The starting design is a 73-residue minibinder modelled against a (4Fe-4S)-binding protein from Bacillota. Every structure and binding outcome here is computed, and none is measured.

Target: MERNDYLKMLVEEMHSTTMATIGADGHPQTRVIDMMLWDKKGVYFLTAKGKAFYAQLMEQGYVAISATKDKKAVSLRGRIQNIHSEKLDEIFGKNPYMQKIYPGDTRAALEVFRVYEAEGEYFDITRIPAVIDQHQCLHCGRCAETCPRGTIRKRGQ

Starting design: GSKLSPAEAKEILKMLDFLEEFFANNPKMRRQIRHLKRQVRNGDIDMTFDELIIAIFRKFGDWEDDHGFRLPP

A model of the two together, with the target as the first chain:
């Protein structure tokens, strides 16, 4: 699968994601963020001015994203760009549930963010017939350099 | 007086109706939303439309429900 196929999957198949930023205490924070749109430049989400999340985005300029659905997983991380109200009408047209939350001109509170220069991994557990031999693996995930699952994920980039 | 036009007030009240439903399991938050709705209806808002929406999300946008979910976008 190519990069745009993963972006399309994140938006159109998974949609609901967990997005991570750094909190004021220096520790990671997560929340559910819907991926609203994708194109050749990246993936797009939005949030309201006034939220602490908005301030974190403006200060940090970077996010990490994880999503799972139907035994598939995508991890994506990249820089963000505030594109203000660009693509907002397209996002609302493709995601009409947003009109219930932000009726009429109240969408003026939202700004759109592009995730770009992103890197990530794709994982499909249904394509891994043999996992770790438990009696030989001291710590699953800590032996990533020798784990067949890690090798398979690298080819999905 | 209010800086909100009648059309702006109607839109804000519709948004606040949604927020009240979102916080169905949070009586304290619902009471605060109902109080704000009364202020909007009575024309007791001294903010512009844009200022009020931002203030709403500053107050309610980071509030978590009893299960740790925050108000989406």
């Amino acid at each position: 699968m190519e990069r745009n196929d993963y972006l399309k999957m994140l938006v159109e198949e998974m949609h609901s994601t967990t997005m991570a930023t750094i909190g004021a205490d220096g520790h990671p924070q997560t929340r559910v963020i819907d991926m609203m749109l994708w194109d050749k430049k990246g993936v797009y989400f939005l949030t309201a001015k006034g939220k602490a999340f908005y301030a974190q985005l403006m200060e940090q300029g970077y996010v990490a994203i994880s999503a799972t659905k139907d035994k598939k997983a995508v991890s994506l991380r990249g820089r963000i760009q505030n594109i203000h109200s660009e693509k907002l009408d397209e996002i609302f047209g493709k995601n009409p549930y947003m009109q219930k939350i932000y009726p009429g001109d109240t969408r003026a509170a939202l700004e759109v963010f592009r995730v770009y220069e992103a890197e990530g991994e794709y994982f499909d557990i249904t394509r891994i017939p043999a996992v770790i031999d438990q009696h030989q693996c001291l710590h699953c995930g800590r032996c990533a350099e020798t784990c067949p699952r890690g090798t398979i994920r690298k080819r999905g980039q | 007086g209010s800086k909100l036009s009648p059309a702006e007030a109607k839109e804000i009240l519709k948004m606040l109706d949604f927020l009240e439903e979102f916080f169905a399991n949070n009586p304290k938050m619902r009471r605060q939303i109902r109080h704000l709705k009364r202020q909007v209806r009575n024309g007791d808002i001294d903010m512009t439309f844009d200022e009020l929406i931002i203030a709403i999300f500053r107050k309610f946008g980071d509030w978590e429900d009893d299960h740790g979910f925050r108000l989406p976008p």

The binder's first helix lies along target I101 to T106. Its third helix reaches target A48, K49, K51, Y102, D105, T106 and A109, and its tail ends against target L46. Each variant puts substitutions into the incumbent, the best design so far. Substitutions always name binder residues.

The first variant combines M15W, F18R and D62N. M15 rests on target Y102, P103 and T106, F18 on target I101, and D62 hydrogen-bonds to the target's A52 backbone. What the set does is reduce predicted binding. No reliable pose emerges. Crowding at 15 or charge against a hydrophobic residue could be responsible.

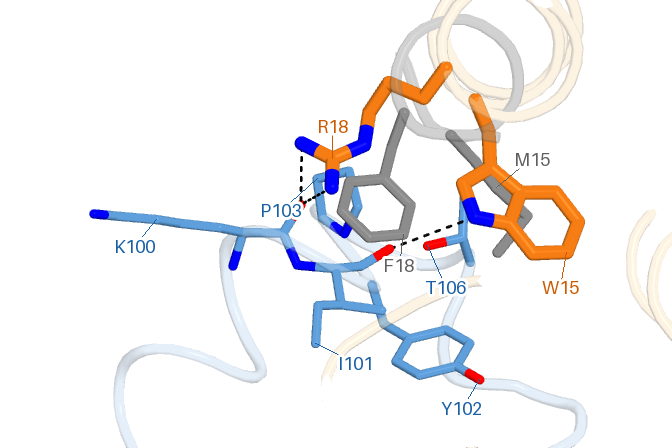
M15W and F18R near target I101, Y102, P103 and T106, with old side chains gray, new ones orange and target residues blue. Dashes in these pictures mark polar contacts in a single prediction; only those that persist from model to model count as bonds in the text.

M15E and F49V alter that same methionine and a ring lying on target D105 and T106. Given these, the binder is expected to bind far worse. The model cannot place it with confidence, perhaps because glutamate brings charge into a nonpolar contact while valine covers less surface.

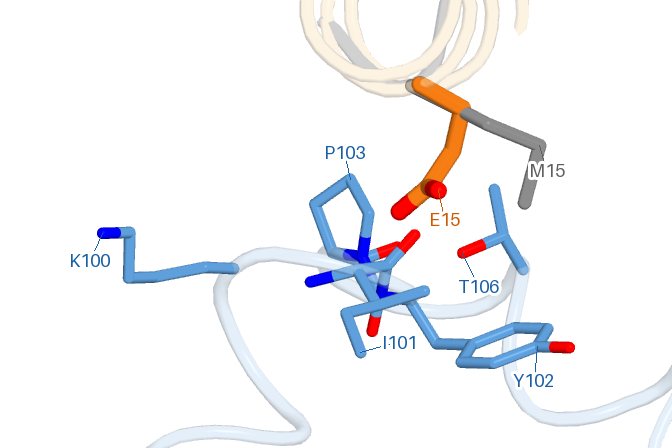
M15E, overlaid on the earlier pose, near target Y102, P103 and T106.

F18Q, D62V and P73I replace the contacts with target I101 and A52 and the terminal proline on target L46. With them in place, the target is predicted to be engaged far worse than by the incumbent. The pose is uncertain, so blame cannot be assigned.

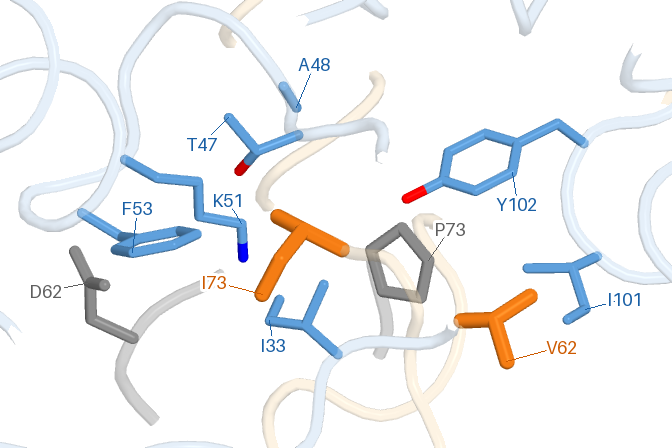
P73I and D62V near target I33, T47, A48, K51 and F53.

M15I and D62L revisit the residues on target Y102 and A52. The pair badly hurts predicted binding and leaves no dependable pose. Both replacements are hydrophobic, so greasiness alone seems insufficient, and methionine's unbranched shape may matter.

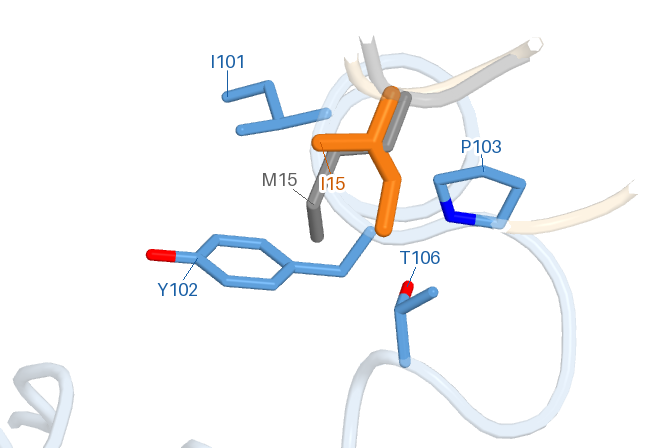
M15I, overlaid on the earlier pose, near target Y102, P103 and T106.

K14M changes a lysine on target P103, and F57M a ring on target A48, K51 and Y102. The computed outcome is an improvement, and this becomes the incumbent. M14 keeps P103, while M57 keeps A48 and Y102 but releases K51. Binder R70 no longer sits close to the like charge of target R31, although binder L71 loses a backbone hydrogen bond. A flexible side chain may fit better at 57.

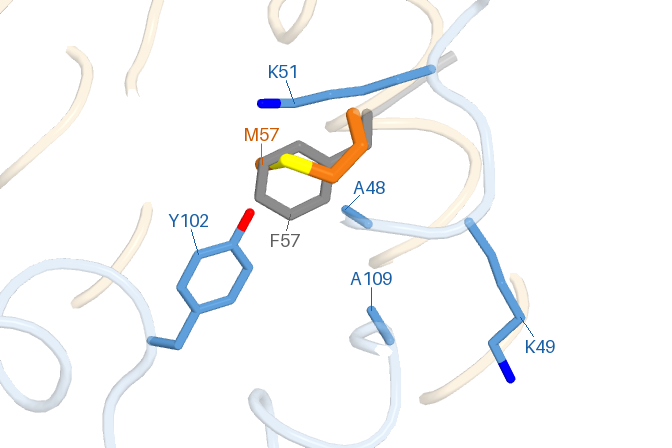
F57M near target A48, K51 and Y102.

Next come E11S, M15Y and D50I. E11 touches target G104 and D105 and hydrogen-bonds to the D105 backbone, M15 spans target Y102, P103 and T106, and D50 grazes target A108. Engineered into the incumbent, they loosen modelled binding. I50 settles on A108, but S11 loses the hydrogen bond and Y15 trades P103 and T106 for target I101. The weaker hold on this stretch probably outweighs the gain.

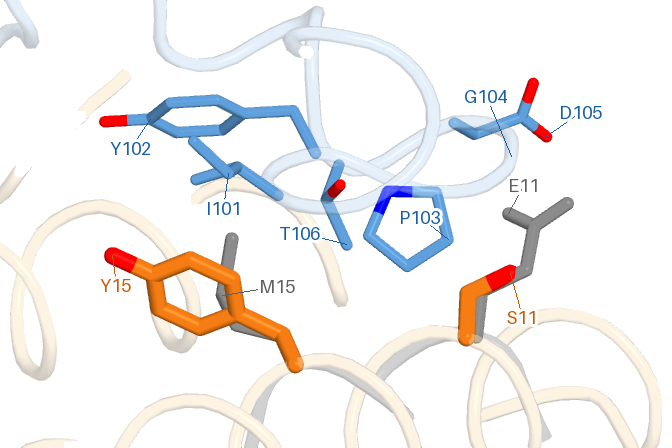
M15Y and E11S beside target I101 through T106.

I12Y and D62F enlarge two residues that now do little: I12 brushes target T106, and D62 has no lasting contact. What they do is sharply reduce predicted binding. No trustworthy pose results, and there may be no room for one or both rings.

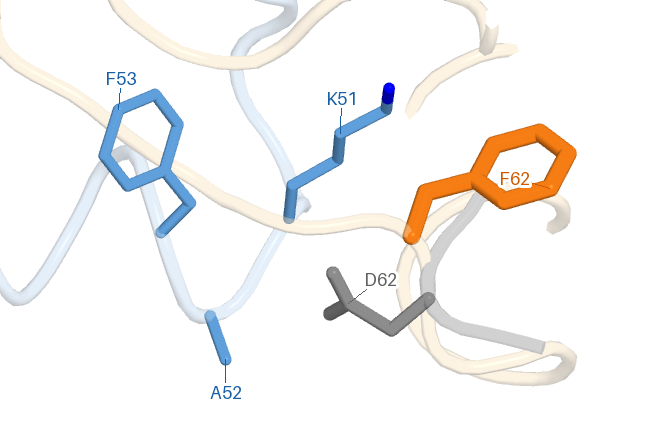
D62F, overlaid on the earlier pose, near target K51, A52 and F53.

D50E, I53V and L71Y alter a light contact with target A108, packing on target T106 and A109, and a light contact with target K51. Given these, the binder is predicted to bind better, and all are carried forward. E50 forms a salt bridge with target K49, plausibly through its extra reach. V53 keeps both partners, Y71 lies on target I101, and binder R58 gains a hydrogen bond to the target's G50 backbone.

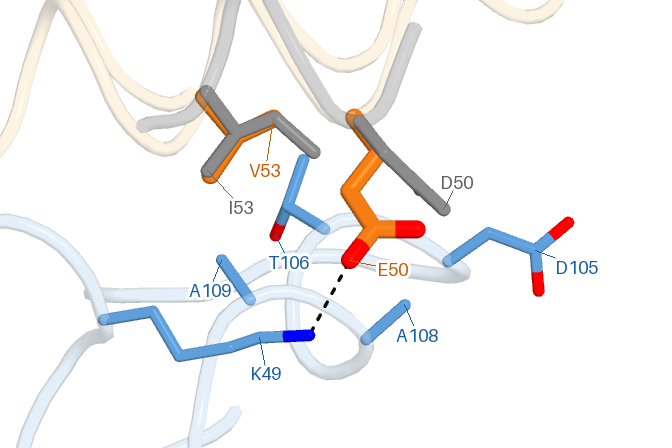
I53V and D50E near target K49, T106, A108 and A109.

V53I, R58W and Y71R change the residues on target T106 and A109, G50, and I101, respectively. With them, modelled engagement is worse than the incumbent's. I53 keeps the same partners, but W58 loses the hydrogen bond, and R71 leaves I101 to sit near target R31. Lost packing and repulsion between arginines are plausible causes.

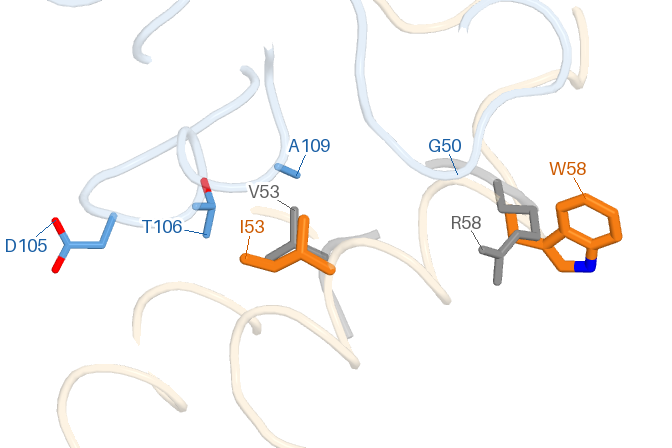
V53I and R58W near target G50, T106 and A109.

M57L and Y71K replace the methionine on target A48 and Y102 and the ring on target I101. The change greatly hurts predicted binding, and the pose becomes unreliable. A positive charge at 71 is again suspect, though leucine may contribute.

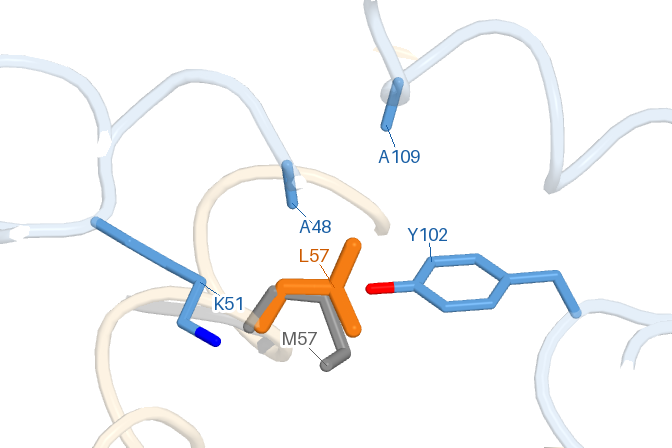
M57L, overlaid on the earlier pose, near target A48, K51 and Y102.

M14Q, R30L and F69M alter a contact with target P103, a residue off the interface, and a ring skimming target V32. The computed outcome is essentially no change, so the incumbent stays. Q14 still meets P103, while L30 and M69 make no stable contact. Position 14 apparently need not be hydrophobic.

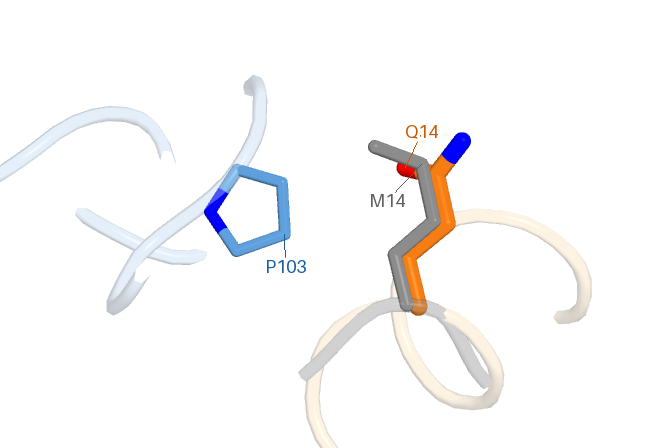
M14Q beside target P103.

M57I and F69H again change the residues at target A48 and Y102 and at V32. Engineered into the incumbent, they roughly preserve predicted binding and are not kept. I57 exchanges Y102 for target K51, and H69 touches nothing consistently. The third helix loses its contacts with target K49 and A109, including the salt bridge, and the contacts do not explain why this costs so little.

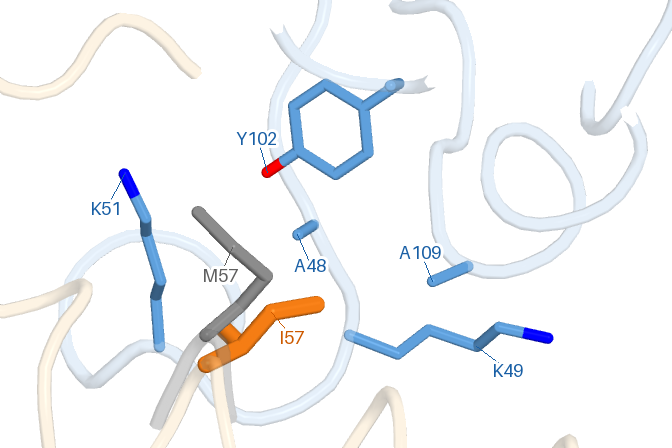
M57I near target A48, K49, K51 and Y102.

F49L, D62R and F69Q replace the ring on target D105 and T106, an aspartate again touching target K51 and A52, and the ring near target V32. What they do is leave modelled binding about as it was, and the incumbent stands. L49 keeps both partners, while R62 and Q69 make no lasting contact. Position 49 seems not to need a ring, and D62's hydrogen bond looks dispensable.

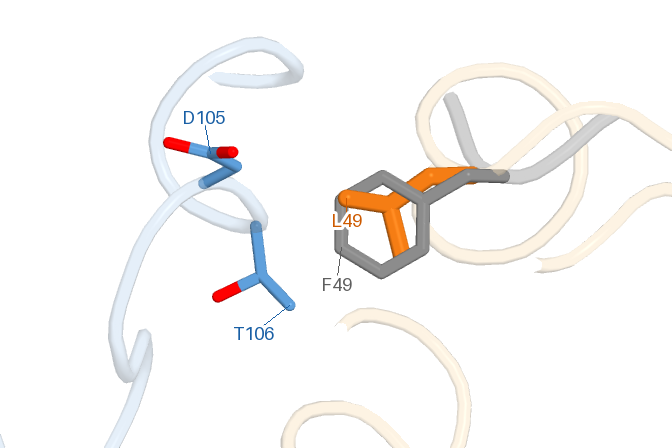
F49L against target D105 and T106.

E11N, M57Q and P72S change the hydrogen bond partner of the target's D105 backbone, the methionine on target A48 and Y102, and a proline on target I101. Given these, the binder is expected to bind far worse. No credible pose is found. Shortening 11, making 57 polar and freeing the tail could each contribute.

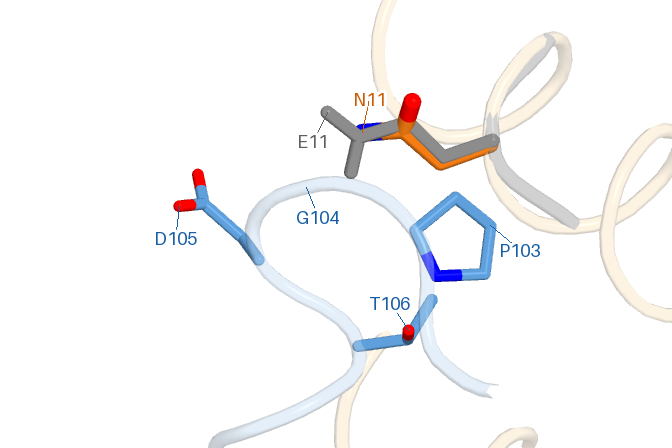
E11N, overlaid on the earlier pose, near target P103 through T106.

M14Q and F49I alter the contacts with target P103 and with D105 and T106. With both in place, the target is predicted to be engaged better, making this the incumbent. Q14 only grazes P103, and I49 keeps its partners. Binder E11 now packs on P103 and binder I12 on T106, although binder R58 loses its hydrogen bond and binder E8 nears the like-charged D105. Since M14Q appeared in a neutral variant, the smaller I49 may be what lets the first helix settle closer.

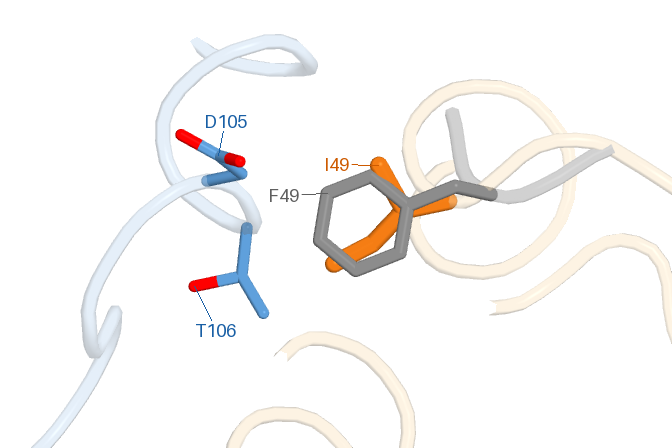
F49I against target D105 and T106.

E8Q, D44E and P73Q change that glutamate near target D105, a residue off the interface, and the proline on target L46 and M98, whose backbone bonds to target K51 and Y102. The change helps predicted binding and is carried forward. Q8 replaces repulsion with a hydrogen bond to D105, while E44 stays out of contact. Q73 packs among target I33, D34, M36, L46 and M98, hydrogen-bonds to the D34 and L46 backbones, and uses its own backbone to bond to target T47 and A48. Unlike proline, glutamine can donate hydrogen bonds, which probably suits these strands, though neither glutamine is tested alone.

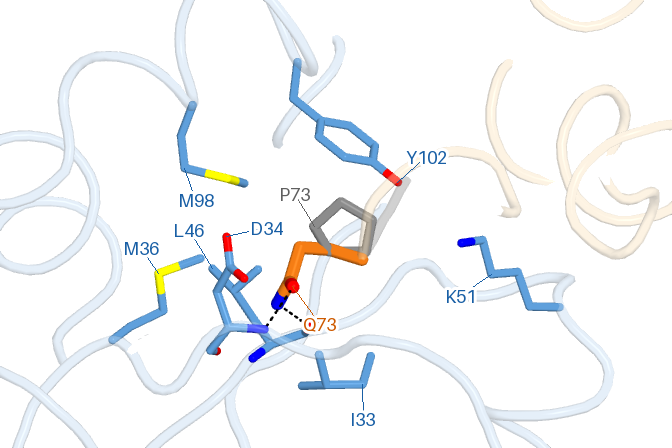
P73Q among target I33, D34, M36, L46 and M98.

I49K and P72F replace the isoleucine on target D105 and T106 and the proline that lies on target I101 and bonds through its backbone to target Y102. The computed outcome is a large loss. K49 of the binder touches D105 but not T106, F72 keeps I101 but moves its backbone bond to target K51, and binder Q8 loses D105. Nonpolar packing at 49 may matter more than an opposite charge.

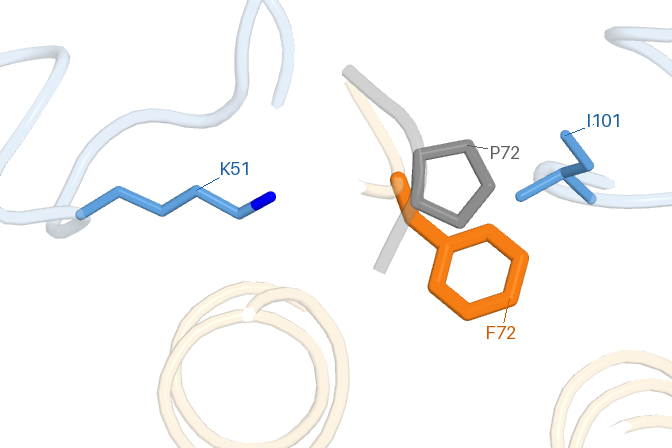
P72F near target K51 and I101.

E11L and E50Q remove two acids, one hydrogen-bonded to the target's D105 backbone and the other paired with target K49. Engineered into the incumbent, they greatly loosen predicted binding. The pose shifts and both interactions vanish, though L11 still lies on target P103 and G104 and Q50 on target A108. A new salt bridge from binder E64 to target K51 evidently does not compensate.

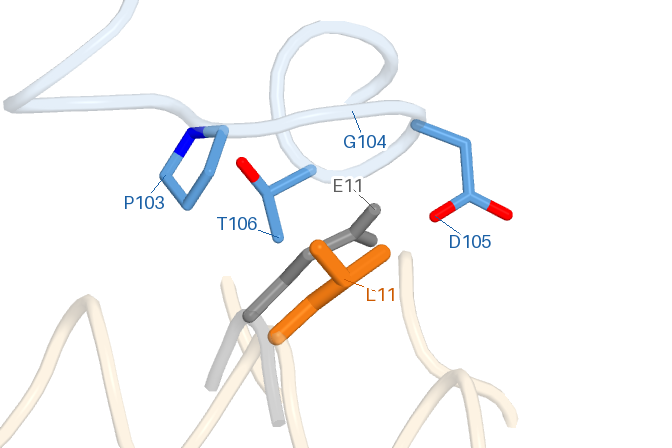
E11L near target P103, G104, D105 and T106.

The best design overall carries E8Q, K14Q, D44E, F49I, D50E, I53V, F57M, L71Y and P73Q. It is predicted to bind far better than the start, with a confidently modelled interface.

Final design: GSKLSPAQAKEILQMLDFLEEFFANNPKMRRQIRHLKRQVRNGEIDMTIEELVIAIMRKFGDWEDDHGFRYPQ

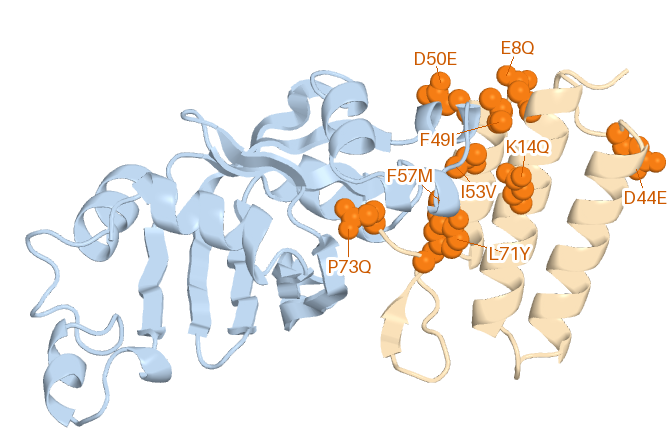
The final complex, with the target pale blue, the binder pale orange and side chains that differ from the start as orange spheres.

The predictions favor a binder that grips target I101 to A109 with moderately sized nonpolar side chains: methionine at 15 and 57, isoleucine at 49 and valine at 53, with F18, Y71 and P72 covering target I101. Around this core they favor glutamine at 8 and glutamate at 11 for target D105, glutamate at 50 for target K49, and glutamine at 73 for the target's strands. Positions 14, 30 and 69 appear tolerant.

They disfavor replacing M15, E11, F18 or P72, and putting positive charge at 49 or 71 or hydrophobic residues at 62. Every variant changes several positions, so each of these preferences is an inference from combined substitutions.